The target is the protein with UniProt accession Q8LAR0.

Target sequence: FNDGLLPNGDFELGPRHSDMKGTQVINITAIPNWELSGFVEYIPSGHKQGDMILVVPKGAFAVRLGNEASIKQKISVKKGSYYSITFSAARTCAQDERLNVSVAPHHAVMPIQTVYSSSGWDLYSWAFKAQSDYADIVIHNPGVEEDPACGPLIDGVAMRALFPPRPTNKNILKNGGFEEGPWVLPNISSGVLIPPNSIDDHSPLPGWMVESLKAVKYIDSDHFSVPQGRRAVELVAGKESAVAQVVRTIPGKTYVLSFSVGDASNACAGSMIVEAFAGKDTIKVPYESKGKGGFKRSSLRFVAVSSRTRVMFYSTFYAMRNDDFSSLCGPVIDDVKLLSARRP

Starting minibinder sequence: SKVTIRIEITVPDPETAEKIAYELKEFIEWLAELLGLEVEIEVEVRGDTVIVTIKIKGDPEEVEYLVKLLEMWLEELAKKLGGRVEVEVERE

Here is the predicted structure of the unmutated complex.
């Protein structure tokens, strides 16, 4: 498997006219590379459905998953390797919508929400460990509504091999620069949602767990301002946004946790506070954002009291972007390092 | 409203050209039916090149929508096939 869109992952190869009734796809193999079930529609960008105009985030077409609908593709993978799945989704109904993403025996139910981006489309990510030389990737709407067409739009299904980083002799914290993470679709400037999880080997952000109730956002330097490198994390979950990593420490030894706090240049203005934790030690880092980029460094010196120290970044910043008044935004963290102090 | 679209698609081999010609015609007919537009489609295959001439008649707003959708879609299709697409639009 090569990183990027799955075969026909952007749905630009469509069904034949004979396999369609209006926008409904009536043949389960009609969309090339995909096996379908349930109520599936093939939607041209700009299509009117009632009072809504359905605009897709990339290309000309997307797929809508109605009642009990699914799309499935079998992908060759390397057994024992880790992969992330990224896809765009938007809800189309007034009801709560969700998608179940699975590679057996693992799955995740992802609520499709409209508060992360004013377009109504967000990039979602999930990760799995390959149990065999192939993966059956399934995206499924488990919902059943009176209108059988009711359900999320999906576009831009992509996959990326993940290589979990290792601590170095100097920096004992893994993936502190966030350079390892999900596939970022070109020409889509919304960032990628990293969902809450409690299992490292199923995190699309290796080494890090999202410990808030809602997702955080993985951002890239092509579309956002990041403090260092090509990637960062924006703490956008609203009232509680948190990422954490447990690291090995030596009790009694002194360490310095250093990190950047900034804004993504996405019009997220306000008085931000990021709280950093190392075990029970903490520092609050204020950052006055103008929403035009920039960052500052901060550090927390502590003495480890355990062989395992939990490092966490936390924000309660709750705001919408000043340029659309609809998209959630928050402070950016990046360039996280945990080093032992030179002098005991 | 009345618009003529001429599409030239060059692909790696003649068998691919023949397959695309048939599928493109059916796909455009689907879009036209969906939009309530009248279309006349002529498809010609010359070796590795497909030439599609589409005469579209109907509501001006829906005609312009179809033109824009096809331009966007054909650009993406050309990338996937390792081919080249040229689109010419004549508005009357």
């Amino acid at each position: 498997f090569n990183d990027g869109l799955l075969p026909n992952g952007d749905f630009e190869l469509g069904p034949r006219h004979s396999d369609m009734k209006g926008t409904q796809v009536i043949n389960i193999t009609a969309i090339p590379n995909w096996e379908l079930s349930g109520f599936v529609e093939y939607i041209p960008s700009g299509h009117k459905q009632g009072d809504m105009i359905l605009v897709v985030p990339k290309g000309a077409f997307a797929v809508r998953l109605g009642n009990e609908a699914s799309i499935k593709q079998k992908i060759s993978v390397k057994k024992g390797s880790y992969y992330s799945i990224t896809f765009s989704a938007a809800r189309t109904c007034a009801q709560d919508e969700r998608l179940n993403v699975s590679v057996a025996p693992h799955h995740a139910v992802m609520p499709i929400q409209t508060v992360y981006s004013s377009s109504g489309w967000d990039l979602y990510s999930w990760a799995f460990k390959a149990q065999s030389d192939y993966a059956d990737i399934v995206i499924h709407n488990p919902g059943v509504e009176e209108d059988p067409a009711c359900g999320p739009l999906i576009d831009g299904v992509a996959m990326r091999a993940l290589f979990p980083p290792r601590p170095t002799n100097k920096n004992i914290l893994k993936n502190g620069g966030f350079e390892e993470g999900p596939w970022v679709l070109p020409n889509i400037s919304s960032g990628v949602l990293i969902p809450p999880n409690s299992i490292d080997d199923h995190s699309p952000l290796p080494g890090w767990m999202v410990e808030s109730l809602k997702a955080v956002k993985y951002i890239d330097s092509d579309h956002f301002s990041v403090p260092q490198g090509r990637r960062a994390v924006e703490l956008v979950a609203g009232k509680e946004s948190a990422v954490a990593q447990v690291v090995r420490t030596i009790p009694g030894k002194t360490y310095v946790l250093s990190f950047s706090v900034g804004d993504a240049s996405n019009a997220c203005a306000g008085s931000m506070i990021v709280e950093a934790f190392a075990g029970k030690d903490t520092i609050k880092v204020p950052y006055e954002s103008k929403g035009k980029g920039g960052f500052k460094r901060s550090s927390l010196r502590f003495v480890a009291v355990s062989s395992r120290t939990r490092v966490m970044f936390y924000s309660t910043f709750y705001a919408m972007r000043n340029d659309d008044f609809s998209s959630l935004c928050g402070p950016v963290i990046d360039d996280v390092k945990l080093l032992s102090a030179r002098r005991p | 409203s009345k618009v003529t679209i001429r599409i030239e698609i060059t692909v790696p081999d003649p068998e691919t050209a023949e397959k695309i010609a048939y599928e493109l015609k059916e796909f455009i007919e689907w879009l036209a039916e969906l939009l309530g537009l009248e279309v006349e489609i002529e498809v010609e295959v010359r070796g590795d090149t497909v030439i599609v001439t589409i005469k579209i008649k109907g509501d001006p707003e829906e005609v312009e929508y179809l033109v824009k959708l096809l331009e966007m879609w054909l650009e993406e299709l050309a990338k996937k096939l390792g081919g080249r697409v040229e689109v010419e639009v004549e508005r009357e």

All structures and changes in binding here are computed predictions, not measurements.

Trial 1 makes I20→Y and Y22→E in the binder's first helix. The likely effect is that predicted binding gets neither stronger nor weaker. Neither position keeps a contact with the target before or after, which fits the flat result. The starting design remains the parent, the design to be mutated next.

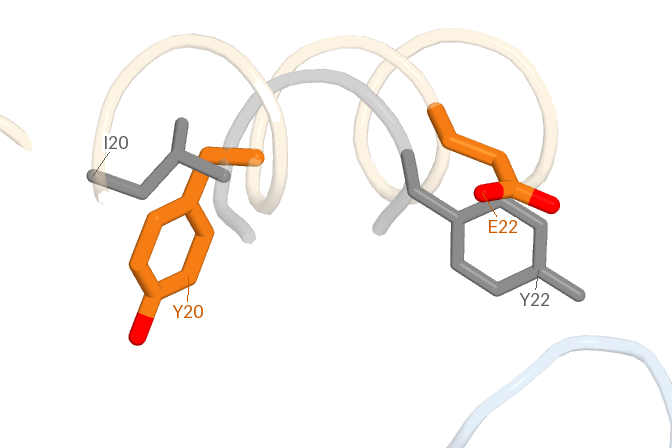
I20→Y and Y22→E, with old side chains gray and new ones orange; target residues, blue when shown, are too distant to draw. Dashes in these pictures mark polar contacts in a single prediction; the text counts only contacts that most of the models share.

Trial 2 pairs Y22→E with K68→Y in the second helix. The model says the pair weakens the interface. Neither position engages the target. Binder E26 gains a salt bridge to target R16 and binder W30 reaches target F61, so the contacts do not explain the loss. Since trial 1 tolerates E22, K68→Y is the likelier cause.

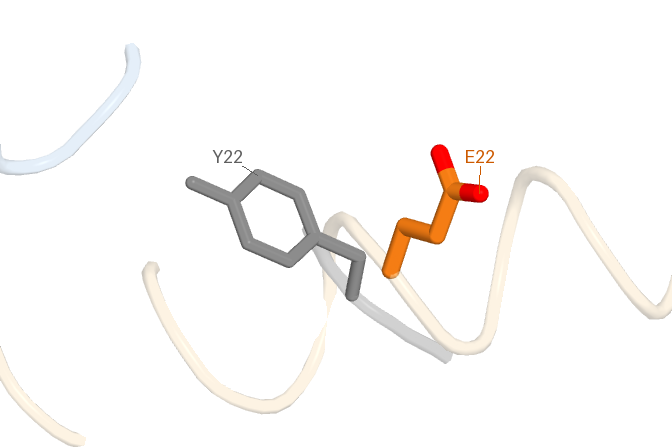
Y22→E, with no target residue near enough to draw.

Trial 3 makes I20→L and Y22→E. In terms of predicted binding, this is neither a gain nor a loss relative to the parent. Binder L20 stays off the target, while binder E22 and E26 both form salt bridges with target R16. Two losses may offset this: binder L34 leaves target P44, and binder Y65 stops packing against target S45.

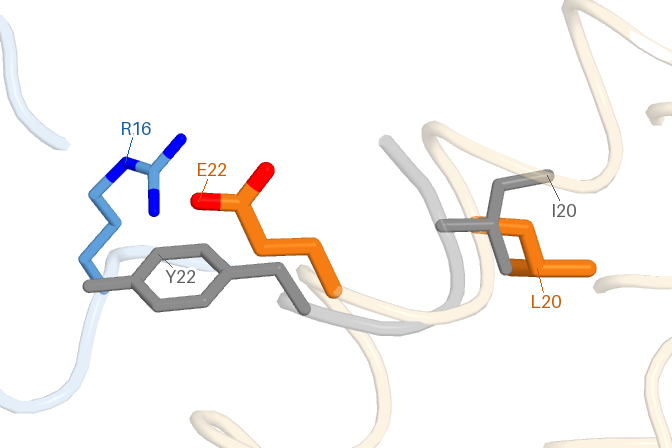
I20→L and Y22→E, shown with target R16.

Trial 4 combines Y22→E with L69→M. The expected effect is that binding gets much weaker. Binder L69, in the second helix, rests on target P44 and A60, and methionine also reaches S45 and F61. Despite some new contacts elsewhere, binder Y65 loses its hydrogen bond to the target H47 backbone, and binder F27 leaves target Y42. E22 makes no lasting contact, so the longer M69 may be crowding a spot that leucine already fits.

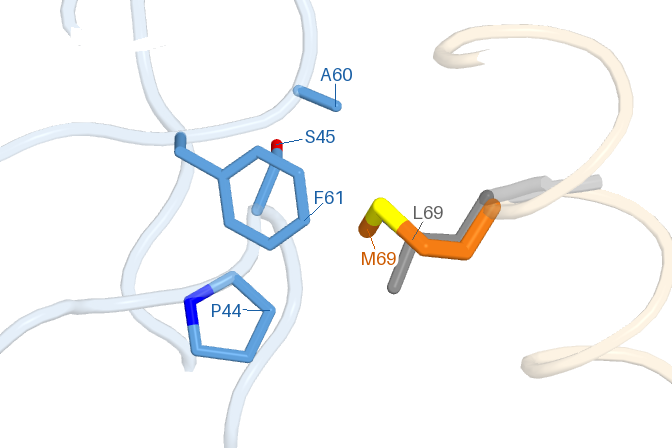
L69→M among target P44, S45, A60 and F61.

Trial 5 makes I20→F and Y22→E. The model says these mutations slightly strengthen the interface. Neither the old nor the new side chains touch the target consistently, leaving the small gain unexplained. Both mutations pass into the new parent.

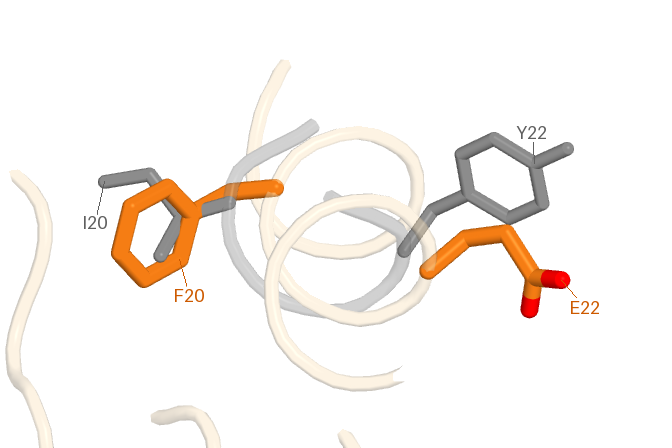
I20→F and Y22→E, with no target residue in drawing range.

Trial 6 makes F20→I and E61→D. For predicted binding, this is a small step backward from the parent. Binder position 61, in the second helix, keeps its negative charge on a shorter side chain. Both positions stay clear of the target, and the contacts offer no reason to blame either.

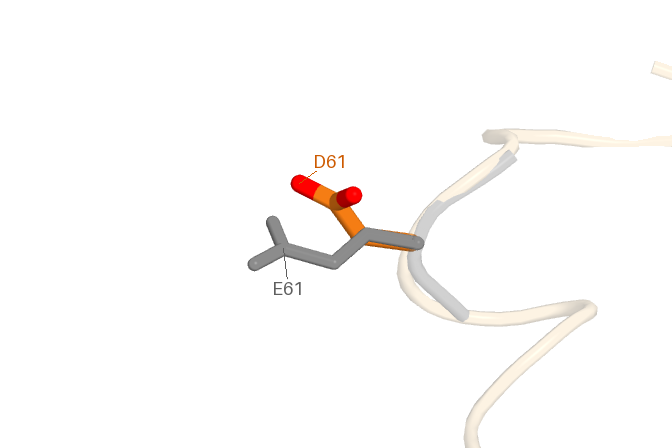
E61→D, with no target residue close enough to show.

Trial 7 makes F20→I and E29→Y. The predicted effect is probably weaker binding. Binder position 29, in the first helix, only grazes target H17 as either glutamate or tyrosine. The swap gives up a charge without finding real packing for the ring, and the parent stays.

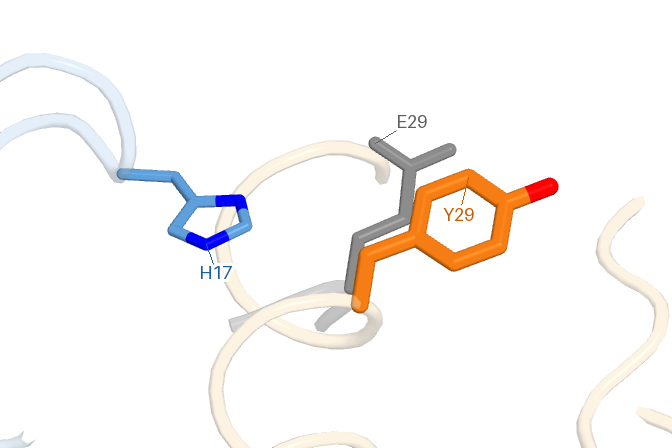
E29→Y beside target H17.

Trial 8 makes F20→W alone. The model says the interface is about as strong as before. The larger ring reaches target L13, whereas phenylalanine has no stable partner on the target. This extra hydrophobic contact appears to add little, and F20 is retained.

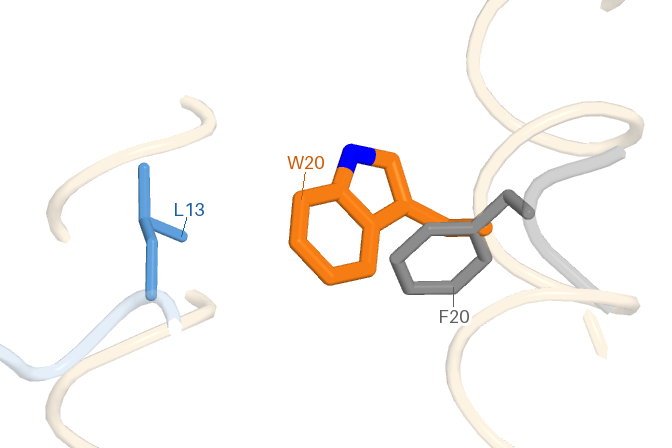
F20→W beside target L13.

Trial 9 makes L31→M. In terms of predicted binding, it is an improvement over the parent. This first-helix side chain shifts its packing from target F61 to P44. Binder E26 now lies against target R16 and hydrogen-bonds to the H17 backbone, and binder E33 packs against target H17, although binder F27 loses target Y42. Flexible methionine may let the helix settle better against the loop carrying R16 and H17. M31 is carried forward.

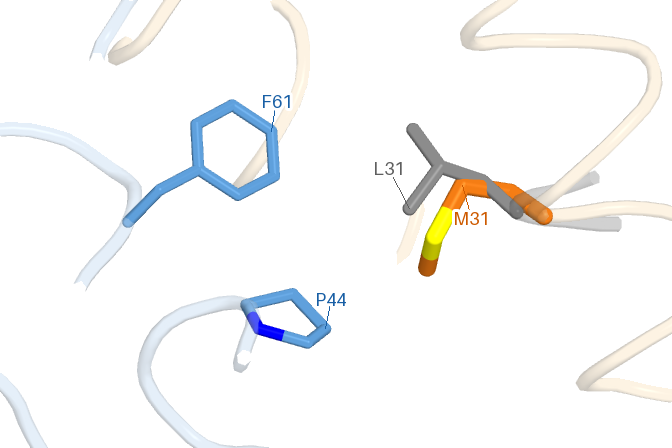
L31→M with target P44 and F61.

Trial 10 makes F20→I alone. The expected effect is that binding gets neither stronger nor weaker. Neither residue holds a target contact, suggesting that the ring matters little in this background. The parent keeps F20.

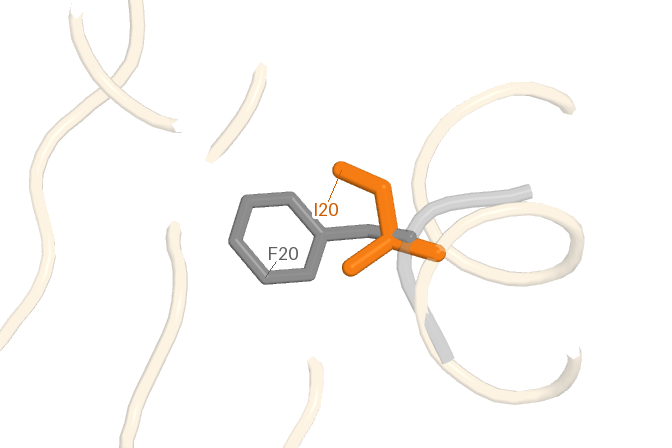
F20→I, with no target residue near enough to appear.

Trial 11 makes F20→I, E23→Q and M31→L, all in the first helix. The model says the set weakens the interface. Binder positions 20 and 23 remain out of contact, while position 31 moves from target P44 back to F61. Undoing the gain of trial 9 is a plausible explanation, though a cost from neutralizing E23 cannot be excluded.

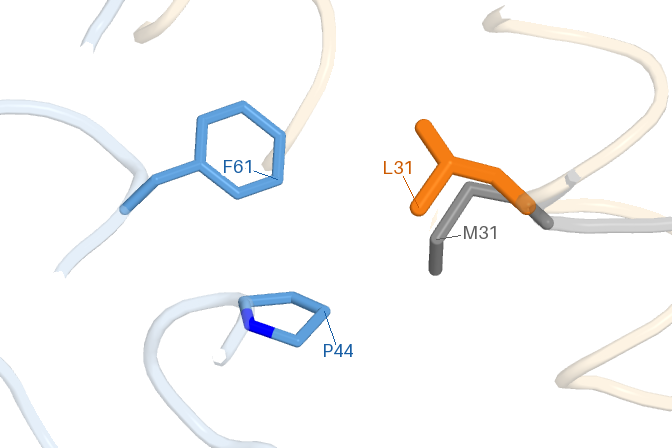
M31→L with target P44 and F61.

Trial 12 makes F20→I, E26→Q and M31→L. For predicted binding, this is a large step backward. In the parent, binder E26 packs and forms a salt bridge with target R16 and hydrogen-bonds to the H17 backbone. Neutral Q26 merely brushes target R16, H17 and S18, and binder L31 hardly reaches target F61. Second-helix packing also suffers, with binder M72, W73 and K80 losing target G59, A60 and E12, respectively. The drop exceeds that of trial 11, which shares the other two mutations, suggesting that the charge at 26 matters.

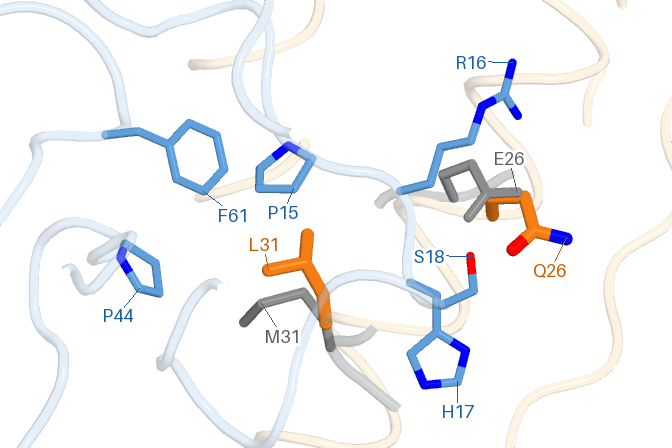
E26→Q and M31→L with target P15, R16, H17, S18, P44 and F61.

Trial 13 makes F20→I, M31→L and M72→F. The predicted effect is that binding gets much weaker. In the parent, second-helix M72 lies against target G59 and A60. The variant cannot be placed reliably on the target, so its contacts are unknown. A rigid ring may fit poorly so near the target backbone, but M72→F is not tested alone.

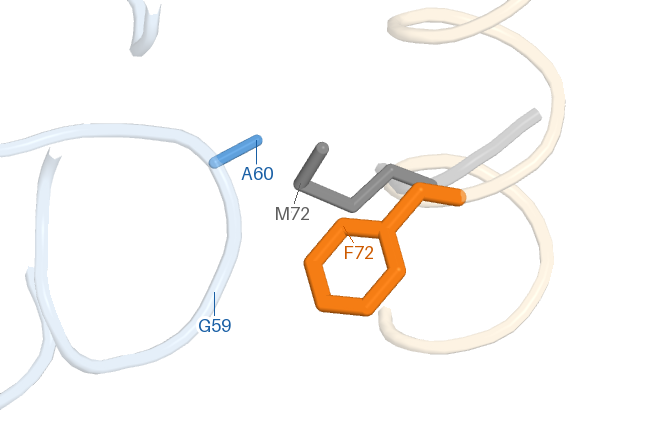
M72→F with target G59 and A60.

Trial 14 makes F27→M, M31→L, M72→L and L77→M. The model says the combination strengthens the interface. Binder M27 keeps the contact with target F61, binder L31 keeps target P44, and binder L72 still covers target G59 and A60. The clearest change is in the second helix, where L77 only skims target L13 but M77 packs against both E12 and L13. Methionine's longer reach may help, although the credit belongs to the set. All four mutations enter the parent.

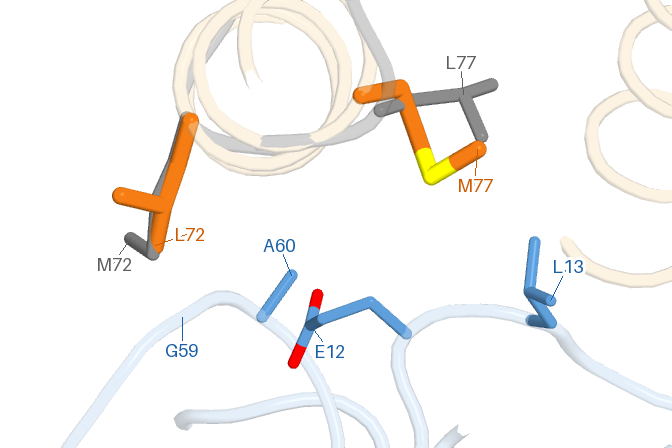
M72→L and L77→M with target E12, L13, G59 and A60.

Trial 15 makes F20→I, L72→M and M77→L. In terms of predicted binding, this is a slight step backward. Binder position 20 stays off the target and position 72 keeps its partners, but L77 scarcely meets target E12 and L13. Packing also lapses between binder W30 and target F61, and between binder K80 and target E12. Binder M27 gains target G14 and Y42, and binder E76 no longer sits near the like-charged target D10, perhaps softening the loss. The result fits a modest benefit from L72 and M77 together, and the parent stands.

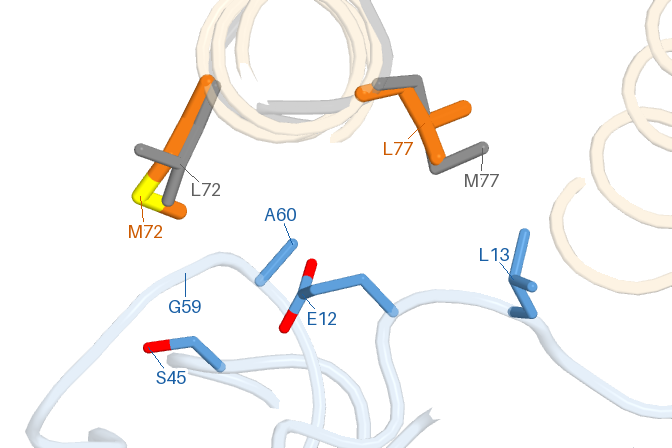
L72→M and M77→L with target E12, L13, S45, G59 and A60.

The best design overall comes from trial 14 and is predicted to bind far better than the start. It carries I20→F, Y22→E, F27→M, M72→L and L77→M.

Final sequence: SKVTIRIEITVPDPETAEKFAEELKEMIEWLAELLGLEVEIEVEVRGDTVIVTIKIKGDPEEVEYLVKLLELWLEEMAKKLGGRVEVEVERE

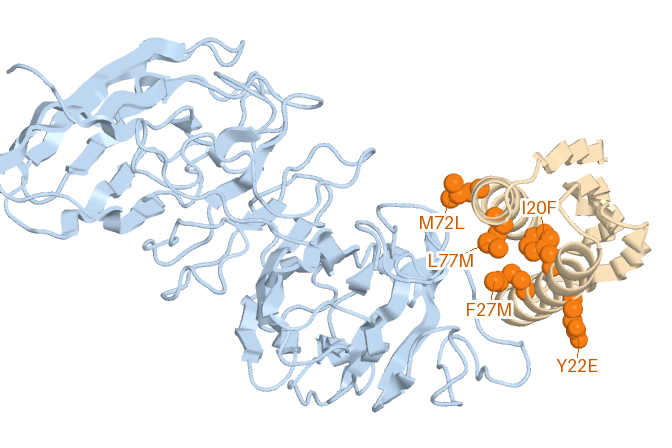
The whole final complex, with the target pale blue, the binder pale orange and side chains that differ from the start as orange spheres.

The predictions favor two helices that lay hydrophobic side chains over target P44, A60 and F61. On the binder's first helix, M27 meets target F61, L31 meets target P44, and L34 covers target G22, T23 and H47. At position 31, both methionine and leucine appear in improved designs when they rest on P44. Binder W30 spreads across the site and hydrogen-bonds to the target G22 backbone. On the second helix, Y65 bonds to the backbone of target S45 and H47, and W73 to that of target E12. These three aromatics are never mutated, so their importance is inferred from contacts. The favored aliphatic set on the second helix is leucine at 69 and 72, with methionine at 77 reaching target E12 and L13.

Around this core, the predictions favor complementary polar groups: binder E22 and especially E26 near target R16, binder E33 at target H17, binder E76 opposite target K58, and binder K80 opposite target D10. Binder position 20 accepts several bulky residues with little effect. The changes to avoid most, each seen only alongside other mutations, are lengthening binder L69 to methionine, neutralizing E26 and placing phenylalanine at 72.